# Shaping a minibinder against RsfS, edit by edit

The target is RsfS from Bacillota, a ribosomal silencing factor that keeps the large and small subunits of the bacterial ribosome from joining. The site spans a beta sheet, its neighboring loops and a helical stretch rich in aromatic side chains.

Target sequence: MTQVHNNLPEWVAEAASDKKARDIVIMDMQGISMVTDYFVICSANSTTQVQAIAEHMEEKMRERGIKTYHREGYREARWILIDFGTCIAHIFVEEDRRFYNLERLWNDAAQRVYEA

Starting minibinder, 78 residues: MKKYFDILFHLHKYNLKQLKKFYKDGQKDYKATKKELKENGGNSRELKLKIMFLQIFLFIIKERIKELKKRIKSGENQ

In silico complex, binder last:
């Protein structure tokens, strides 16, 4: 199974929702980013929950045969970045999400809120 | 990318002079990384990811600089 799946952002967002992530947003980065097609951005109330979300995302993607190319920030867990190829997940503690505001950096990207 | 994450996780520790230096150094690294990607024929996922992260890093540092300048102007010292 290849890493190029049109449903990948939905699967990543679903995994975030399974672990009670908040404010799950899917950003369409096609034509904007040279590295990926989508961001999935979400937040959690604690570093422990951020880690749990990240681990669950990796587990669910592994079950689908989707490789993790790169992961950063897991130890501190204030912001974890996971590169699944055509989708990159960003998991923040809530207060850091509001300051970093990746949605505003790329506000021309189409965005939608994920609702399970 | 670890050094940039370390800066961001300790962002509150740095004064304006330090933040401005991080911004200038990040801009230099961003330009060098884009050049390196072009020289590699655009085929390095790691370089592409680093470029994306540097865009985020520079944005965050700039926002922190704005925040500190605003505090200094308003006199919001505790």
């Amino acid at each position: 199974m290849t890493q190029v799946h049109n449903n990948l952002p939905e699967w990543v967002a679903e995994a975030a929702s399974d672990k009670k992530a908040r404010d799950i947003v899917i950003m369409d980065m096609q034509g904007i980013s040279m590295v990926t097609d989508y961001f999935v951005i979400c937040s959690a109330n604690s570093t422990t929950q951020v880690q749990a979300i990240a681990e669950h995302m990796e587990e669910k993607m592994r079950e689908r045969g989707i490789k993790t190319y790169h992961r950063e920030g897991y130890r501190e867990a204030r912001w974890i970045l996971i590169d699944f190829g055509t989708c990159i997940a960003h998991i923040f503690v809530e207060e850091d999400r509001r300051f970093y505001n990746l949605e505003r950096l790329w506000n021309d990207a189409a965005q939608r809120v994920y609702e399970a | 990318m670890k050094k940039y994450f370390d800066i961001l996780f300790h962002l509150h520790k740095y004064n304006l002079k330090q933040l401005k230096k991080f911004y200038k150094d990040g801009q230099k690294d961003y330009k060098a990384t884009k050049k390196e990607l072009k020289e590699n024929g655009g085929n390095s996922r790691e370089l592409k990811l680093k470029i994306m992260f540097l865009q985020i890093f520079l944005f965050i540092i700039k926002e922190r600089i704005k925040e500190l300048k605003k505090r200094i102007k308003s006199g919001e010292n505790q």

The binder meets RsfS mainly through helices 1 and 3. Along helix 3, it passes target loop residues M34 and V35, crosses the sheet around F39 and W79, and reaches the helical stretch from F99 to W106.

Every structure and binding outcome here comes from prediction, and none has been measured. Each mutant is built on the best design so far, the incumbent, and compared with it.

## Mutant 1: F53I

Binder F53, on helix 3, rests against target W79. Isoleucine keeps the position hydrophobic but removes the ring.

The F53I variant's predicted engagement with the target intensifies, and it becomes the incumbent. I53 has no steady partner, binder I51 gains target M34, and some contacts near the binder's N-terminus drop away. A smaller side chain may let helix 3 settle differently, though the contacts offer no clear explanation.

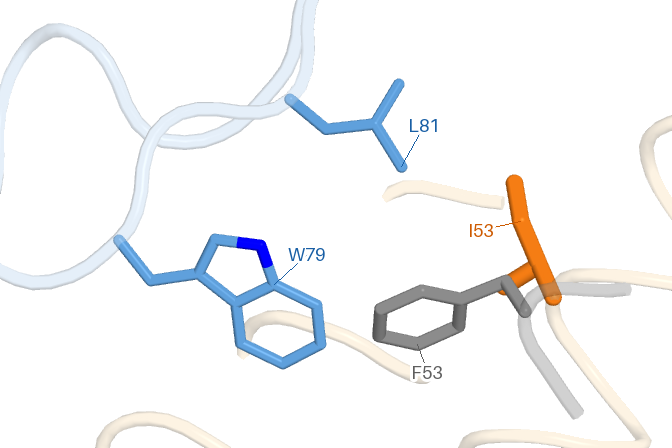
F53I beside target W79 and L81, with the old side chain in gray, the new one in orange and target residues in blue. Each close-up shows one of several predicted models, with close polar atoms joined by dashes; the description keeps to bonds found in a majority of the models.

## Mutant 2: I51V

Binder I51, also on helix 3, now leans on target M34. Valine shortens it by one carbon.

Versus the incumbent, I51V is predicted to be about an equally good binder, and it is not kept. V51 only grazes M34, but binder L37 picks up that residue, which may compensate.

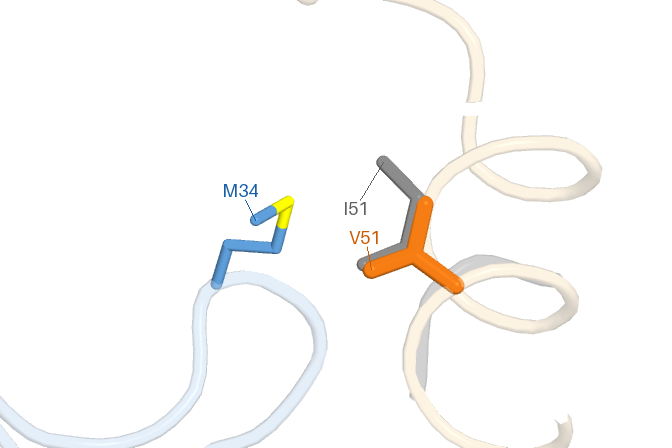
I51V beside target M34.

## Mutant 3: K48F

Binder K48 on helix 3 lies against target M34 and V35. The edit swaps its flexible, charged chain for an aromatic ring.

Summary for K48F: a large predicted setback, so lysine stays. F48 touches the same residues, while binder I51 loses M34. Lysine may suit this loop because it offers a pliable hydrocarbon stem with a tip that tolerates water.

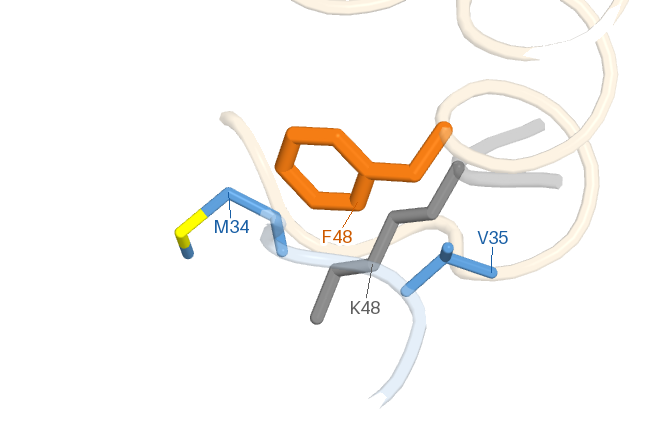
K48F beside target M34 and V35.

## Mutant 4: K48F and I56L

K48F now comes with I56L. Binder I56, farther along helix 3, sits among target W79, L102, L105 and W106.

Together, these changes sharply decrease the binder's predicted affinity, and neither is kept. Both new side chains retain the old partners, and binder I51 again loses target M34. K48F did similar damage alone, so it is the likely cause, and leucine at 56 does not rescue it.

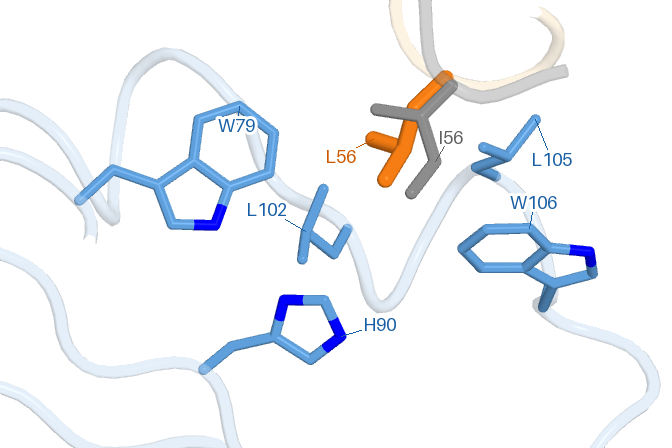
I56L among target W79, H90, L102, L105 and W106.

## Mutant 5: R45K

Binder R45 on helix 3 forms a salt bridge with target D83, hydrogen bonds to the backbone of V35 and G85, and lies against Y69. Lysine preserves its charge.

The modelled interface after R45K is far less stable, so arginine stays. K45 keeps the salt bridge and hydrogen bonds but loses the packing against Y69 and G85, and binder I51 slips off target M34. Arginine's broad, flat guanidinium group probably fills this spot in a way that a small amine cannot.

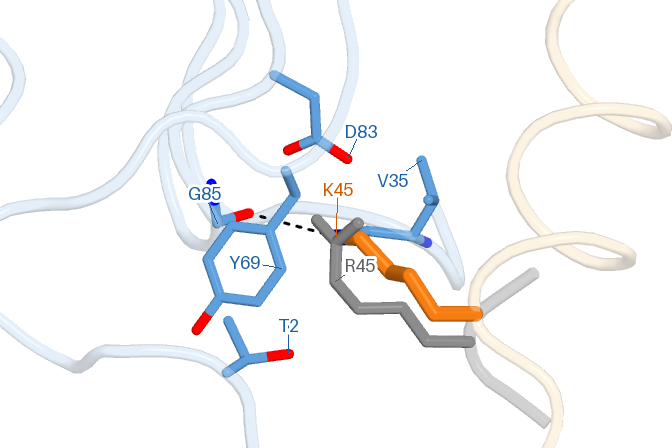
R45K with target V35, Y69, D83 and G85.

## Mutant 6: M1H and I60E

Binder M1, at the N-terminus, touches target H70, while I60 on helix 3 contacts target W79 and Y100.

In the prediction, this pair seems inconsequential for binding, and the incumbent stands. H1 only brushes target H70 and E72, E60 keeps Y100 but loses W79, and binder I51 loses target M34. Both positions look tolerant, although opposing effects could be cancelling.

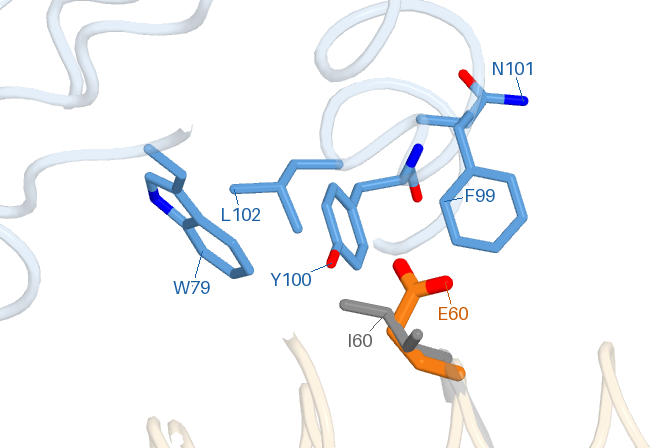
I60E near target W79, F99, Y100, N101 and L102.

## Mutant 7: Y30I

Binder Y30 sits on helix 2 and makes no lasting contact with RsfS.

The Y30I variant's computed engagement with the target strengthens, and the edit joins F53I in the incumbent. I30 is also clear of the target. Elsewhere, binder F9 gains target R78 and binder I53 gains target L81, while binder L49 and I60 lose target V35 and W79, respectively. The benefit is presumably indirect, perhaps through how the binder's helices fit together.

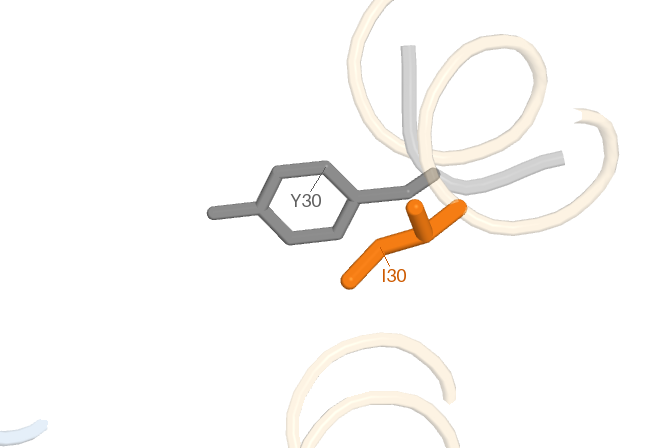
Y30I, with no target residue close enough to be drawn.

## Mutant 8: L37A and Q55D

Binder L37 on helix 2 skims target M34, and binder Q55 on helix 3 lightly touches target L105 and W106.

Versus the incumbent, this mutant is predicted to be a much weaker binder, and it is dropped. A37 has no steady partner, and D55 only grazes L105. Such small contact changes hardly explain the result. Alanine might loosen the binder's own packing, or aspartate might sit poorly beside hydrophobic residues, but the edits cannot be separated.

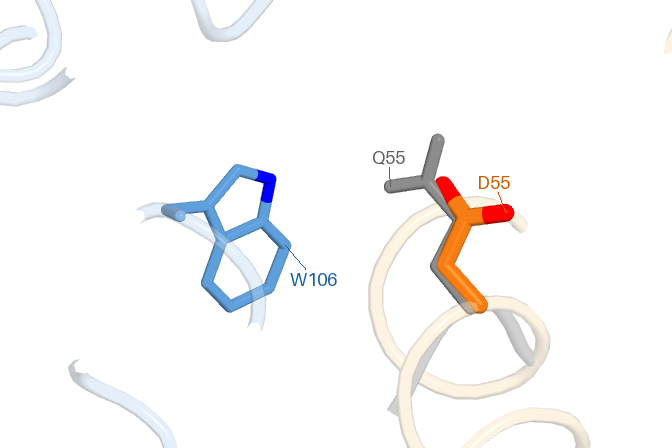
Q55D beside target W106.

## Mutant 9: I60T

Binder I60 currently rests on target F99 and Y100. Threonine is similarly branched, but smaller and more polar.

Summary for I60T: a neutral change in predicted binding, so isoleucine stays. T60 reaches both rings, though binder F9 loses target W79. As glutamate also suggested, this position does not seem to need a fully hydrophobic side chain.

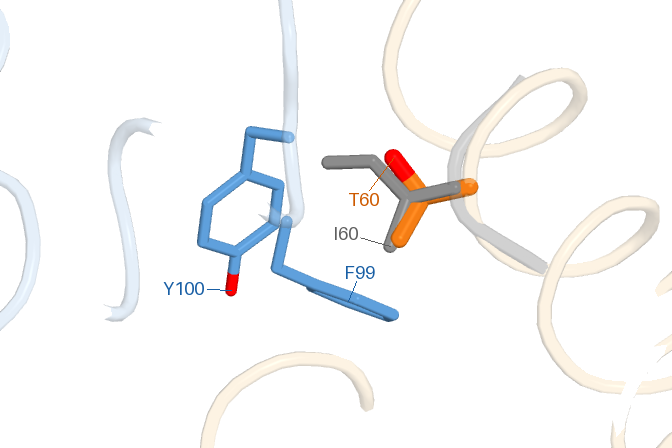
I60T beside target F99 and Y100.

## Mutant 10: L8S

Binder L8 on helix 1 presses against target W79. Serine replaces it with a short, polar group.

Within the binder, L8S decreases predicted affinity for the target, and it is set aside. S8 makes only glancing contact with target W79 and Y100, and is probably too small to cover these aromatic surfaces.

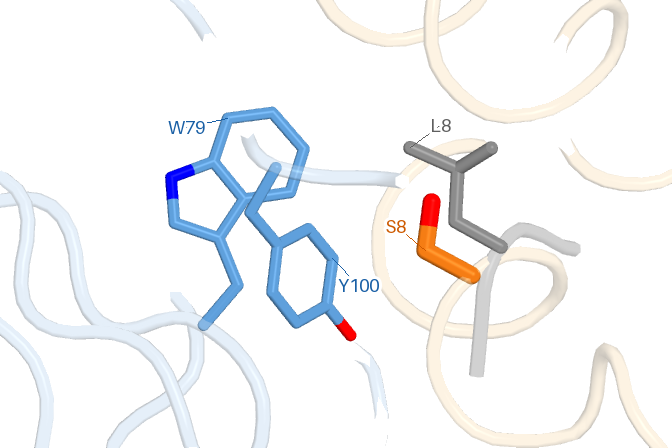
L8S beside target W79 and Y100.

## Mutant 11: H10K and I56Q

Binder H10 on helix 1 just reaches target E76. Binder I56 nestles among target W79, L102 and W106.

The modelled interface after these edits is more stable, and both enter the incumbent. K10 has no steady target contact. Q56 keeps isoleucine's partners, adds target L105 and hydrogen bonds to W106, while target W79 trades binder L8 for I60. A polar group can suit hydrophobic surroundings when it finds a partner, so the new bond is an attractive explanation, but H10K may also contribute.

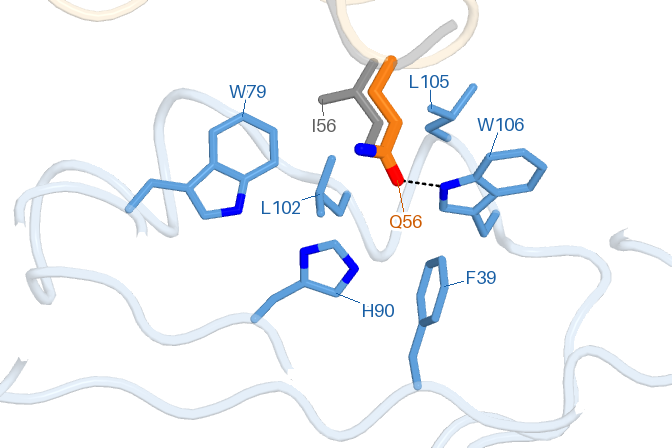
I56Q among target F39, W79, H90, L102, L105 and W106.

## Mutant 12: R45V

Binder R45, which links target V35, Y69, D83 and G85, becomes a short, uncharged valine.

The R45V variant's predicted engagement with the target fades sharply, and the incumbent stands. V45 holds none of those contacts. Binder F9 also loses its packing against target R78 and W79, as does binder Q56 against target W106, suggesting that arginine helps position the whole binder.

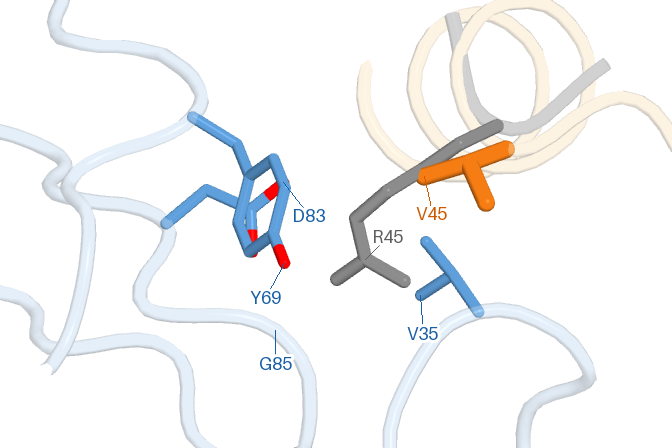
R45V with target V35, Y69, D83 and G85.

## Mutant 13: H12L

Binder H12 on helix 1 lies against target F99.

Versus the incumbent, H12L is expected to bind about equally well, and it is not adopted. L12 still meets F99, although binder E63 loses its packing against target R104. Either side chain apparently gives the phenyl ring an adequate surface.

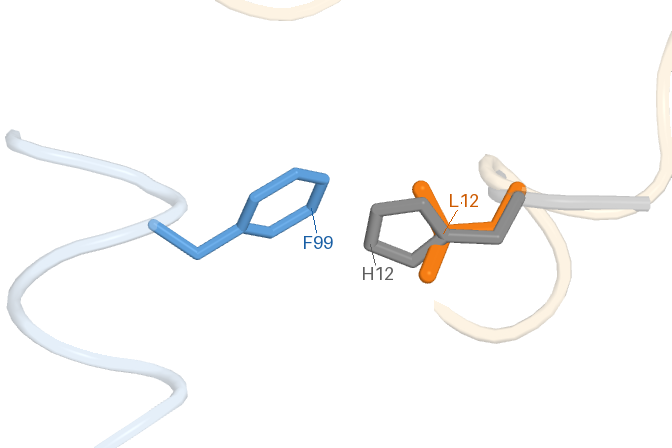
H12L beside target F99.

## Mutant 14: M52I and I60W

On helix 3, binder M52 reaches target V35, F39 and I88, while binder I60 touches target W79 and Y100.

Summary for this pair: a large predicted setback, and neither edit is kept. I52 retains only V35. W60 keeps Y100 and exchanges W79 for target R104, while binder F9 and E63 lose some packing. Branched isoleucine may lack methionine's reach toward the sheet, but the bulky tryptophan could also be shifting the binder.

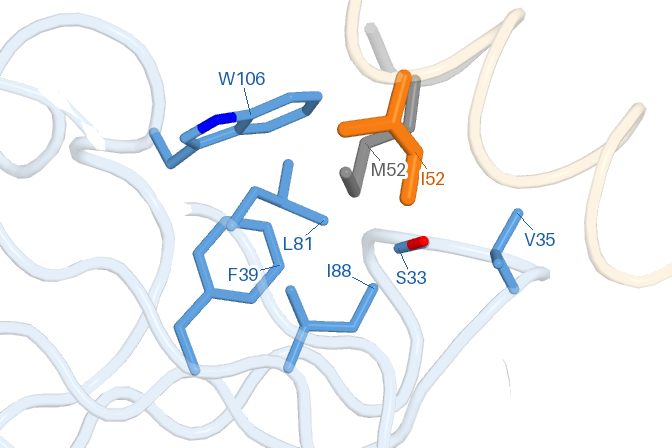
M52I with target S33, V35, F39, L81, I88 and W106.

## Mutant 15: L8W

Binder L8 now lies against target Y100 and shares a backbone hydrogen bond with it. Tryptophan is considerably larger.

The L8W change lowers the binder's computed affinity, so leucine stays. W8 touches target R78, W79, D96 and Y100, and binder L11 gains Y100. However, the hydrogen bond disappears, and binder F9 and E63 lose packing against target W79 and R104, respectively. The ring may win its contacts at its neighbors' expense.

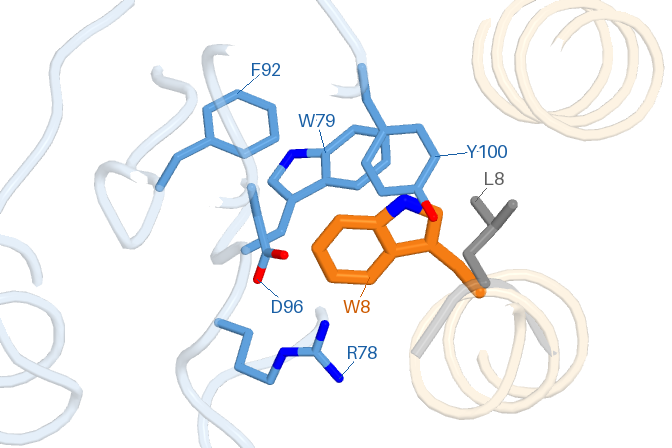
L8W among target R78, W79, F92, D96 and Y100.

## Mutant 16: F59L

Binder F59 on helix 3 covers target R104 and L105.

Placed in the incumbent, F59L seems unfavorable to predicted binding, and it is discarded. L59 keeps only L105. Binder Q56 loses that residue as I60 gains it, and binder L8 regains target W79. The broad phenyl ring probably spans the arginine and leucine better than a smaller aliphatic group can.

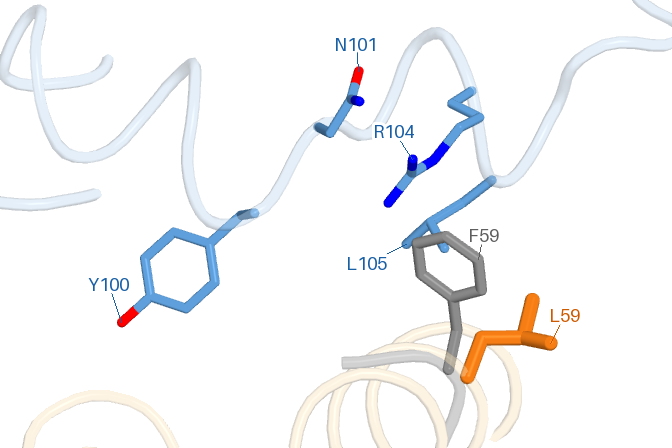
F59L near target Y100, N101, R104 and L105.

## Mutant 17: E63D

Binder E63 on helix 3 lies alongside target R104 and forms a salt bridge with it. Aspartate carries the same charge on a shorter chain.

The modelled interface after E63D is about as stable as before, and glutamate stays. D63 loses the packing but keeps the salt bridge, so the extra length appears dispensable.

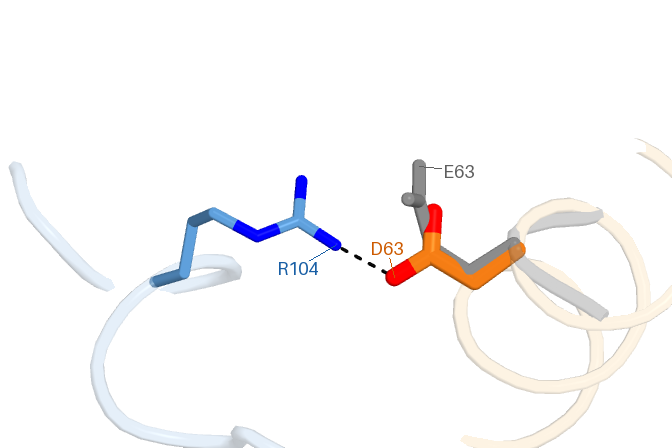
E63D beside target R104.

## Mutant 18: I51M

Binder I51 by now only grazes target M34. Methionine offers a longer, more flexible chain.

The I51M variant's predicted engagement with the target remains steady, and the incumbent is unchanged. M51 finds no lasting partner, and binder E63 loses its packing against target R104. Together with I51V, this suggests that position 51 contributes little.

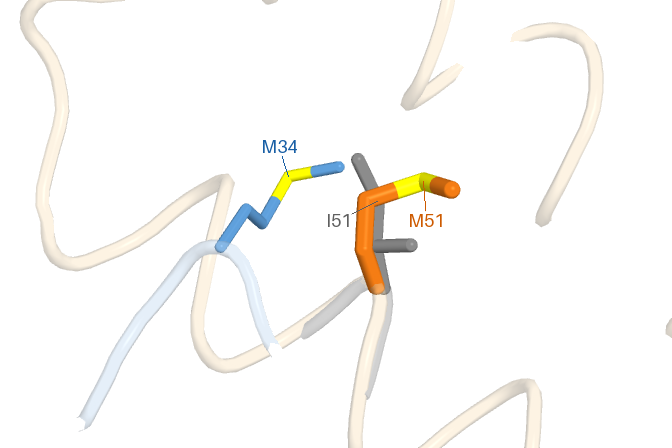
I51M beside target M34.

## What RsfS wants from a binder

The best design is mutant 11, which carries H10K, Y30I, F53I and I56Q. It is predicted to bind far better than the starting design, and its interface is modelled with confidence.

Final sequence: MKKYFDILFKLHKYNLKQLKKFYKDGQKDIKATKKELKENGGNSRELKLKIMILQQFLFIIKERIKELKKRIKSGENQ

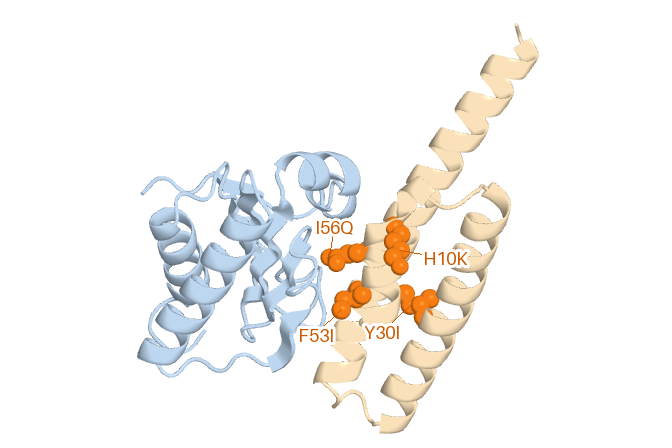
The final complex, with the target in pale blue, the binder in pale orange and side chains that differ from the start as orange spheres.

The predictions favor an interface built around helix 3. At one end, they call for arginine at binder position 45, where it engages target D83, Y69 and nearby backbone, and prefer lysine to phenylalanine at 48. At the other end, they prefer phenylalanine to leucine at 59, across target R104 and L105. In between, the favored design has a long methionine at 52 reaching target F39 and I88, and a glutamine at 56 hydrogen bonding to target W106, though the evidence for both comes from paired edits.

On helix 1, position 8 does best with a medium-sized hydrophobic residue, with leucine ahead of both serine and tryptophan. Isoleucine is favored over the original aromatics at binder positions 53 and 30, the latter without touching the target. Positions 12, 51 and 63 tolerate the substitutions tried, and 60 accepts threonine.

The predictions argue against replacing binder R45, even with another positive charge, and against the pairs L37A with Q55D and M52I with I60W. They also discourage adding bulk for its own sake: every mutant that introduces a phenylalanine or tryptophan is predicted to bind more weakly, even when the new ring touches more of RsfS.